Mutations in a nanobody designed against a UPF0033 domain-containing protein

The target was a UPF0033 domain-containing protein from Gammaproteobacteria.

Target sequence: MKIDAIGLICPEPIMLLHKAIHESDSGQIIELIATDPAAKKDVEKFCEFLCHQLISFEKKDDQLIFRIKKK

Starting nanobody, numbered sequentially along the chain: EVQLVESGGGLVQAGGSLRLSCAASGFTVSIAFLYWYRQAPGKEREWVAAISLSGYIRYADSVKGRFTISRDNSKNTVYLQMNSLKPEDTAVYYCNVYALTRGGRLDEYWGQGTQVTVSS

Backbone model:
Amino acid sequence: MKIDAIGLICPEPIMLLHKAIHESDSGQIIELIATDPAAKKDVEKFCEFLCHQLISFEKKDDQLIFRIKKK
Amino acid sequence: EVQLVESGGGLVQAGGSLRLSCAASGFTVSIAFLYWYRQAPGKEREWVAAISLSGYIRYADSVKGRFTISRDNSKNTVYLQMNSLKPEDTAVYYCNVYALTRGGRLDEYWGQGTQVTVSS
Repeated sequence: MKIDAIGLICPEPIMLLHKAIHESDSGQIIELIATDPAAKKDVEKFCEFLCHQLISFEKKDDQLIFRIKKK
Repeated sequence: EVQLVESGGGLVQAGGSLRLSCAASGFTVSIAFLYWYRQAPGKEREWVAAISLSGYIRYADSVKGRFTISRDNSKNTVYLQMNSLKPEDTAVYYCNVYALTRGGRLDEYWGQGTQVTVSS
């Protein structure tokens, strides 16, 4: 599942991620693309609190690309 | 059972200062997005300040340099320190929260507001 959060600012990238997590099954991979600088640490804290796995993070130009595995 | 109670509003002279408080119960402010909004009579509610889930802080241009948002996790409270107040800052100020729960919900809450009046 891919989430486009380009141009969105807090809390919107995390709201979209939260919705995608609820729509997914355990073990599914969610890709989130965001441009808000706050998103990196917000996604990290979201995953820590809910025990999801942040598989990877990549910064490509101005885009922050996350891959999250649902617990 | 989430509650947000704003306080600290009042009447102040232009150039003065006030500190608004938003006491939270039913969730932990350190696991939430925290906002202050304001609404002047006859106007749309406008965003003032934010703290993101991880602590990233933003301000509206109209208050930047004059207002400071903060949180005290030990008191489960959000603050808005307002300095160099102007008559155009007169409004009802609202605490707004998006709280992340252990059950995986992200729920939105609003306080009832506190009046700030700045006289010239």

All structures and outcomes here were computed, with no binding measurements behind them.

The first design, S54T+Y56T in CDR2, was strongly disfavored by the calculation relative to the starting nanobody. Binder Ser54 had rested against target Lys41 and Asp42, hydrogen bonding to the aspartate through both backbone and side chain, while binder Tyr56 lay on target Pro37 and Ala38. The variant could not be placed reliably. Threonine keeps a hydroxyl, but its extra methyl may have crowded the site; the lost aromatic ring may also have mattered.

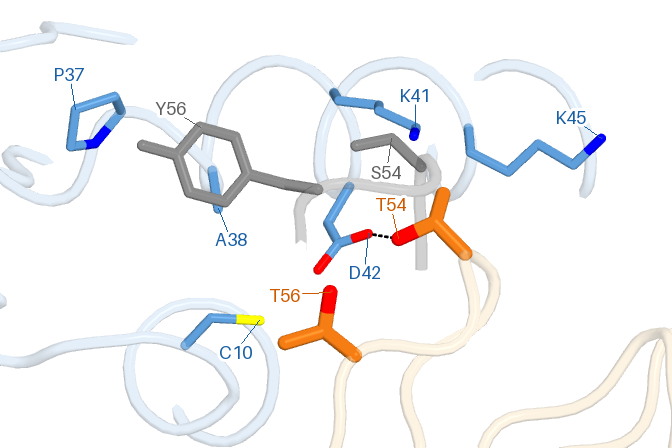
S54T+Y56T, with old side chains in gray, new ones in orange, and target residues including Pro37, Ala38, Lys41 and Asp42 in blue. Throughout, dashed lines are the polar contacts of just the one model drawn; only those that persist from model to model count as bonds in the text.

With L53K+L100Y, predicted affinity decreased sharply from the start. Binder Leu53 had nestled against target Asp42, Lys45 and Phe46, and Leu100 in CDR3 against target Phe46 and Phe49. No dependable complex emerged, but a charge or a larger ring could plausibly have disrupted the fit around these phenylalanines.

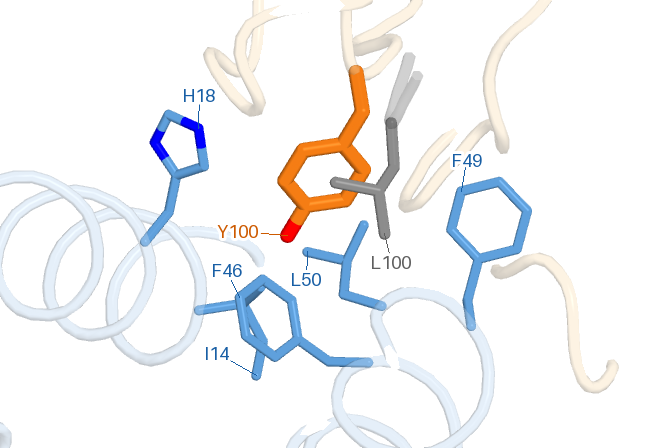
L100Y, overlaid on the earlier pose, near target Phe46, Phe49 and Leu50.

Y35L+Y56V+T101Y was predicted to be advantageous and became the running best. Binder Tyr35 had hydrogen bonded to the backbone of target Cys10 and leaned on target Pro11; leucine only grazed the proline. Binder Val56 kept target Ala38 but gave up Pro37, and binder position 101 still just brushed target Phe49 and Leu50. The backbone bond from binder Ser30 to target Lys45 also disappeared. These contact changes did not explain the gain.

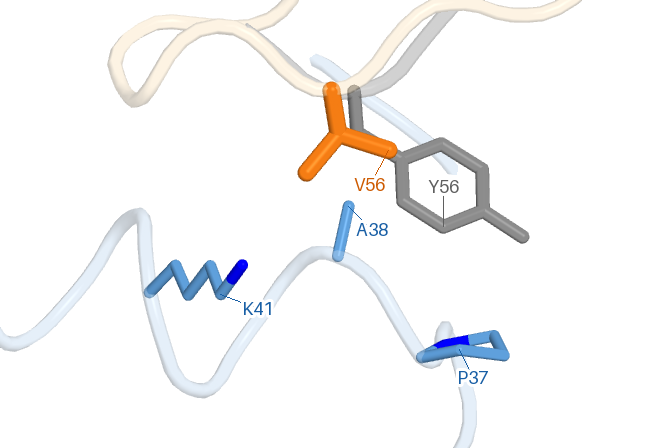
Y56V beside target Pro37, Ala38 and Lys41.

Under Y101T+L106F, the modelled interface deteriorated relative to the new running best. Binder Leu106 in CDR3 had sat against target Met15 and His18, and phenylalanine reached target Ile14 as well. Restoring threonine at binder position 101 left its faint contacts unchanged. The ring may have fitted less comfortably despite its wider reach, or the tyrosine may have helped in a way the contacts did not reveal.

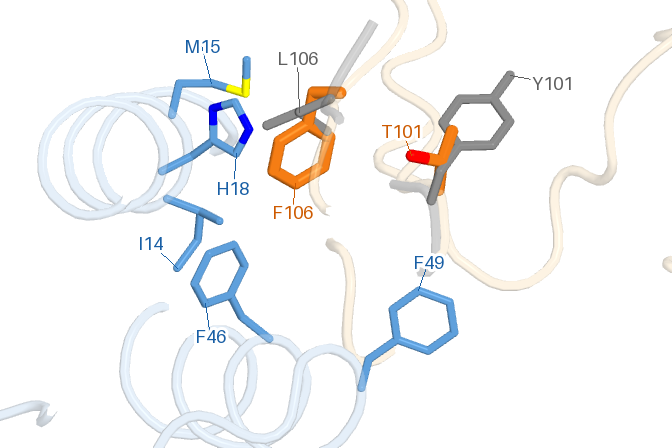
Y101T+L106F with target Ile14, Met15, His18 and Phe49.

F33I+S54E+G104Q was predicted to be severely damaging, and its binding geometry was uncertain. In the running best, Phe33 of CDR1 covered target Cys10, Pro11, Ile14 and Asp42, and the backbone of binder Gly104 hydrogen bonded to target His18. Glutamate at binder position 54 would put a negative charge beside target Asp42, a plausible source of repulsion, though its effect could not be separated from the others.

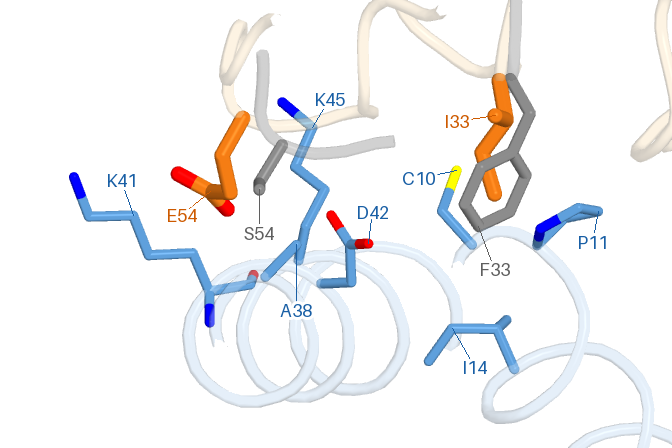
F33I+S54E, overlaid on the earlier pose, near target Pro11, Ile14, Lys41 and Asp42.

The next design, L35W+S54Y, brought a large decrease in predicted affinity. Binder Leu35 had only skimmed target Pro11, whereas binder Ser54 was closely engaged with target Asp42. Both replacements were much bulkier, and tyrosine carries its hydroxyl much farther from the backbone than serine does. Crowding was a reasonable guess, with no trustworthy pose to confirm it.

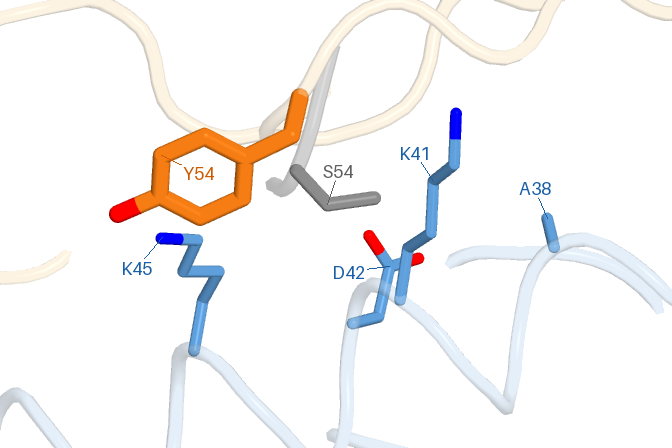
S54Y among target Ala38, Lys41, Asp42 and Lys45.

S54F+L100M+Y101F was heavily disfavored by the calculation, which settled on no clear binding mode. Phenylalanine removed the hydroxyl that binder Ser54 had offered target Asp42. Methionine put a more flexible chain where binder Leu100 had met target Phe46, Phe49 and Leu50. Either seemed a likelier cause than the change at binder Tyr101, on the fringe of that patch.

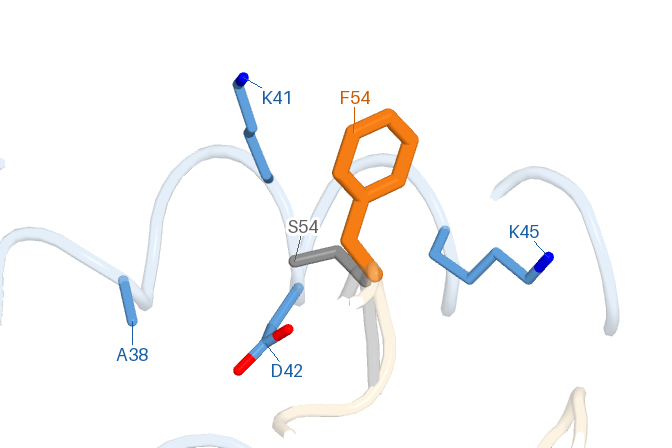
S54F beside target Lys41, Asp42 and Lys45.

For R105Y+L106V, predicted affinity decreased. Binder position 105 made only glancing contact with target His18 before and after. Binder Val106 retained the leucine's partners, target Met15 and His18, and binder Phe33 gained contact with that methionine. The shorter valine may have filled the site less well, but the contacts gave no clear explanation.

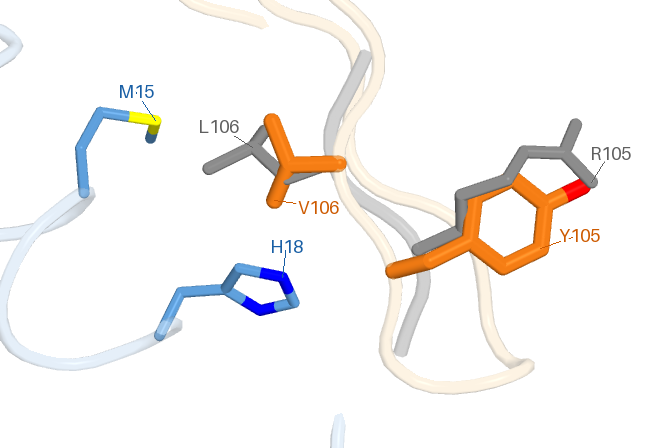
R105Y+L106V with target Met15 and His18.

With F33D+S52Y+Y98W, the modelled interface deteriorated greatly, leaving no credible pose. Ser52 in CDR2 had touched target Cys10 and hydrogen bonded to target Asp42, while Tyr98 in CDR3 lay over target Pro11 and Met15. Larger residues may have strained either site. Aspartate in place of binder Phe33 would also have brought a charge to a mostly nonpolar patch bordered by another acid.

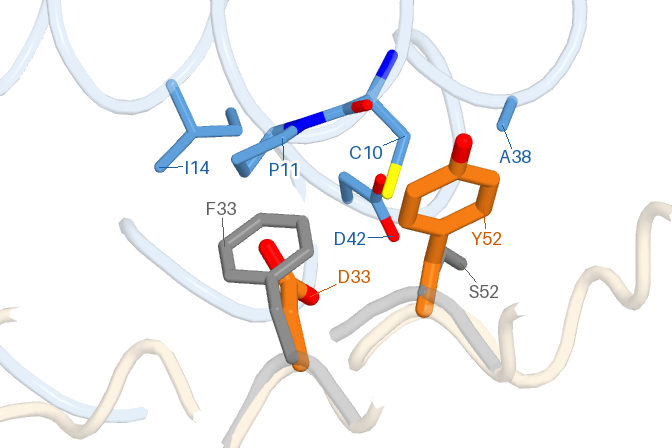
F33D+S52Y, overlaid on the earlier pose, near target Cys10, Pro11, Ile14 and Asp42.

S52Q+Y98F was predicted to be tolerated, about level with the running best, and was not carried forward. Binder Gln52 preserved the contact with target Cys10 and the hydrogen bond to target Asp42. Binder Phe98 still covered target Pro11 and Met15, suggesting that the ring mattered more than the hydroxyl. Nearby, binder Arg58 took over from Val56 against target Ala38, while binder Leu53 and Ser54 lost packing against target Lys45 and Asp42, respectively.

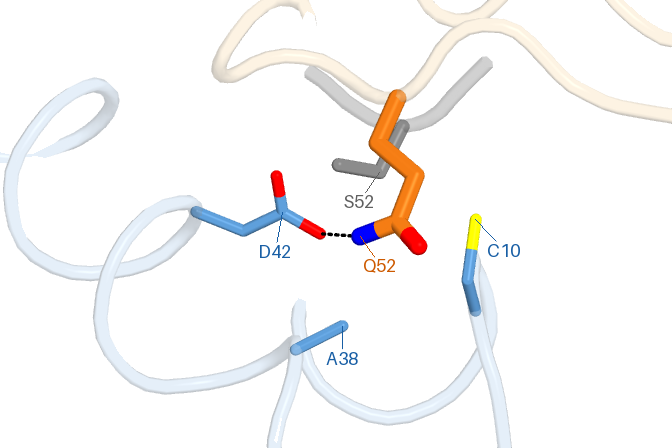
S52Q beside target Cys10, Ala38 and Asp42.

S52A+R58W decreased predicted affinity steeply. Alanine could not supply the hydrogen bond from binder Ser52 to target Asp42, and tryptophan could not replace the salt bridge from binder Arg58 to Asp36 in a target loop. The variant had no well-defined placement, perhaps because these acidic residues had lost polar partners.

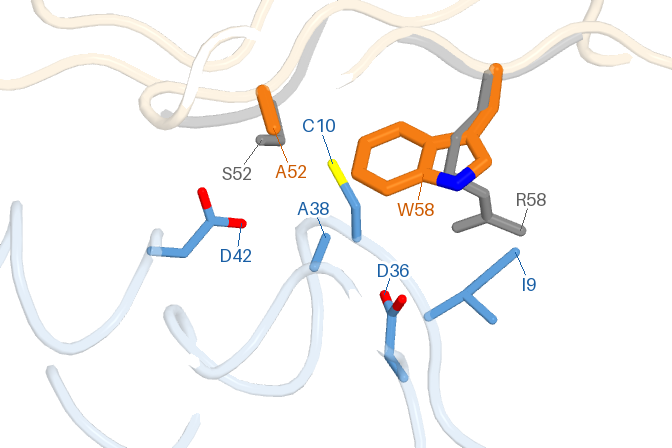
S52A+R58W, overlaid on the earlier pose, near target Cys10, Asp36 and Asp42.

I31N+R105S was favored by the calculation and became the running best. Ile31 in CDR1 had rested on target Phe49; asparagine kept that contact and added a hydrogen bond to target Lys45. The backbone of binder Ser30 also regained its bond to this lysine. Binder Ser105, like the arginine before it, hardly reached target His18. An amide suited to the boundary between a lysine and an aromatic ring was the likelier explanation, although neither mutation was tried alone.

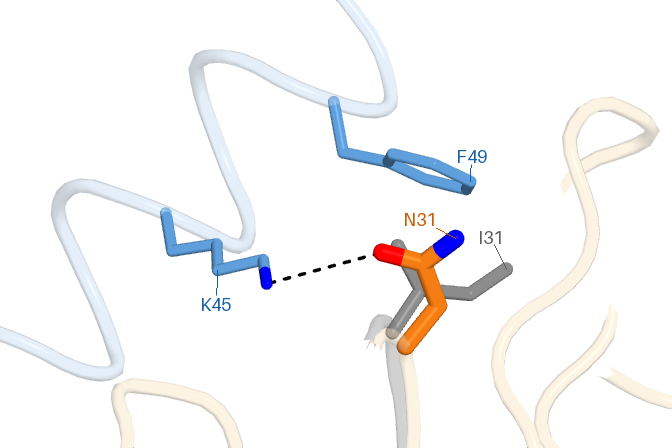
I31N with target Lys45 and Phe49.

Built on that design, S52T+L53V+L106W was predicted to be highly damaging and yielded no reliable structure of the complex. Binder Ser52 had bonded to target Asp42, and the backbone of binder Leu53 to target Asp42 and Lys45. Adjacent beta-branched residues may have distorted this stretch of CDR2. Tryptophan may also have been too large for the place binder Leu106 held against target Met15 and His18.

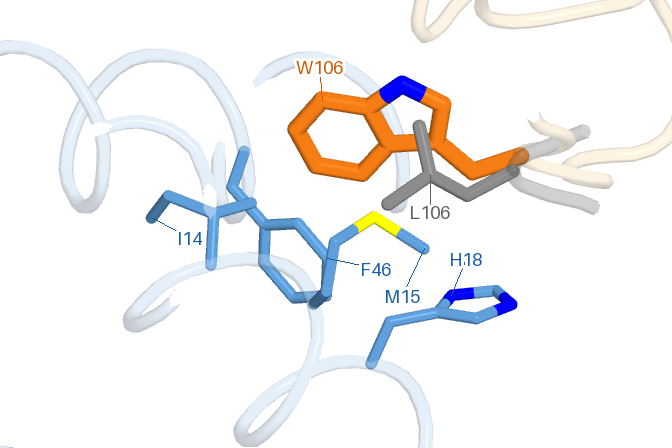
L106W near target Ile14, Met15, His18 and Phe46.

After S54R+Y101N, the modelled interface deteriorated markedly, and the nanobody's position was unresolved. Arginine might seem a natural partner for target Asp42, but its long chain probably could not reproduce the close hydrogen bonding of binder Ser54. Replacing binder Tyr101, at the edge of target Phe49 and Leu50, may have contributed.

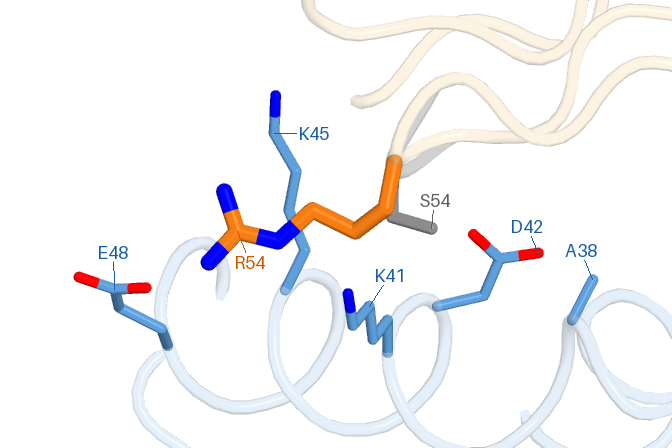
S54R among target Lys41, Asp42, Lys45 and Glu48.

S52K+V56M+R102I was strongly disfavored by the calculation, with no convincing pose. Longer chains replaced binder Ser52, next to target Cys10 and Asp42, and binder Val56, on target Ala38. Arg102 in CDR3 had lain along target Phe49 and hydrogen bonded to its backbone, a bond that an isoleucine side chain cannot make. Crowding in CDR2, loss of that bond, or both could have been responsible.

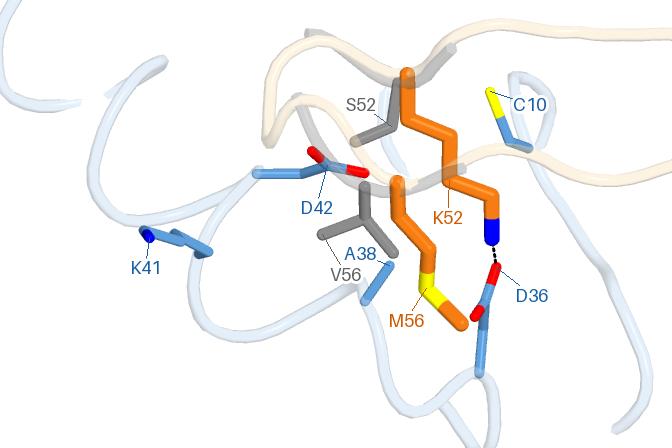
S52K+V56M near target Cys10, Asp36, Ala38 and Asp42.

With F33I+G103S, the modelled interface improved, and this design became the running best. Binder Ile33 kept target Pro11 and Ile14 while giving up the phenylalanine's contacts with target Cys10 and Asp42, and binder Leu53 now reached target Ile14 too. The smaller side chain may have allowed snugger packing. Binder position 103 had no persistent target contact either way, though serine could have influenced the loop's shape. The result suggested that S54E or G104Q had driven the earlier loss with F33I+S54E+G104Q.

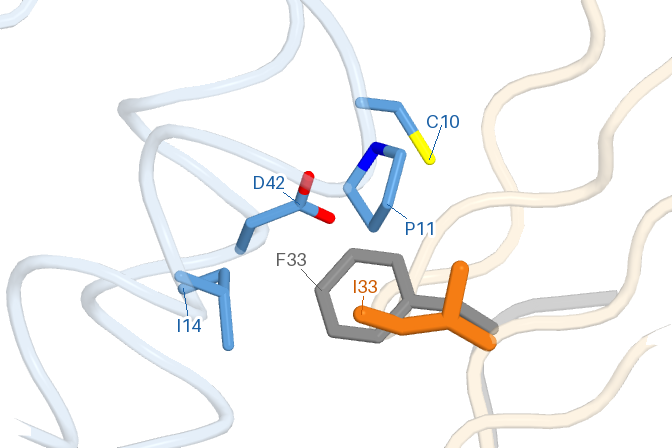
F33I beside target Cys10, Pro11, Ile14 and Asp42.

Y101Q+L106Y produced a large decrease in predicted affinity. Binder Tyr106 still lay against target Met15 and His18 but lacked the leucine's backbone hydrogen bond to the histidine. Binder Gln101 grazed only target Leu50, and binder Leu53 lost target Ile14. The larger ring may have displaced CDR3, although the two mutations could not be judged separately.

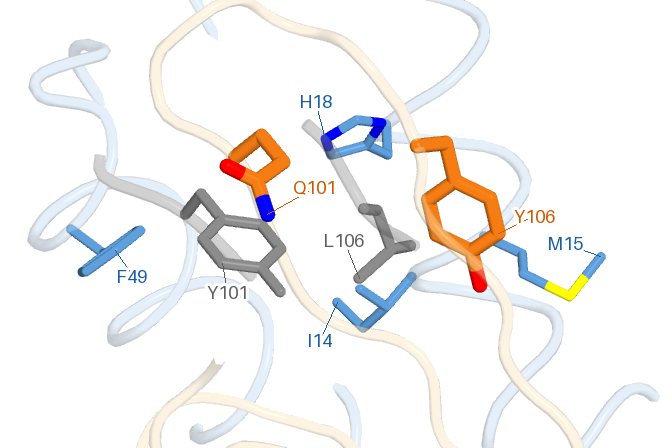
Y101Q+L106Y with target Ile14, Met15, His18 and Phe49.

The overall best design carried I31N+F33I+Y35L+Y56V+T101Y+G103S+R105S. The calculation strongly favored it over the starting nanobody and modelled its interface with confidence.

Final sequence: EVQLVESGGGLVQAGGSLRLSCAASGFTVSNAILLWYRQAPGKEREWVAAISLSGVIRYADSVKGRFTISRDNSKNTVYLQMNSLKPEDTAVYYCNVYALYRSGSLDEYWGQGTQVTVSS

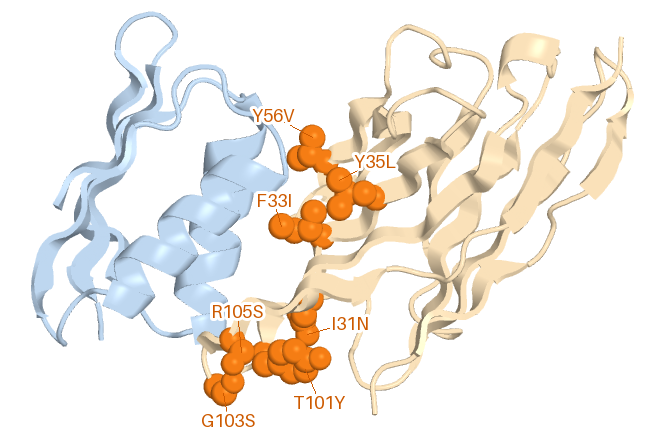
The whole final complex, with the target in pale blue, the binder in pale orange, and side chains that differ from the start as orange spheres.

Against this target, the predictions favored a binder with polar partners for the charged residues. Binder Ser52, Ser54 and the Leu53 backbone gathered around target Asp42, binder Arg58 paired with target Asp36, and binder Asn31 and the Ser30 backbone engaged target Lys45. Serine was the safest choice at binder position 54, since every design replacing it fared far worse. At binder position 52, only glutamine, which kept the hydrogen bond, appeared in a tolerated design.

On the nonpolar faces of the target's helices, the predictions favored moderately sized aliphatic side chains: binder Ile33 on target Pro11 and Ile14, binder Leu53 on target Ile14 and Phe46, binder Val56 on target Ala38, binder Leu100 on target Phe46, Phe49 and Leu50, and binder Leu106 on target Met15 and His18. An aromatic ring at binder position 98, binder Arg102 against target Phe49, and backbone bonds from binder Gly104 and Leu106 to target His18 completed the interface. Because mutations always came in groups, these preferences remained inferences. The changes to avoid, as predicted, were bulk or charge at binder position 54, aromatics or valine at 106, replacement of the leucines at 53 and 100, and removal of the polar partners of target Asp36 and Asp42.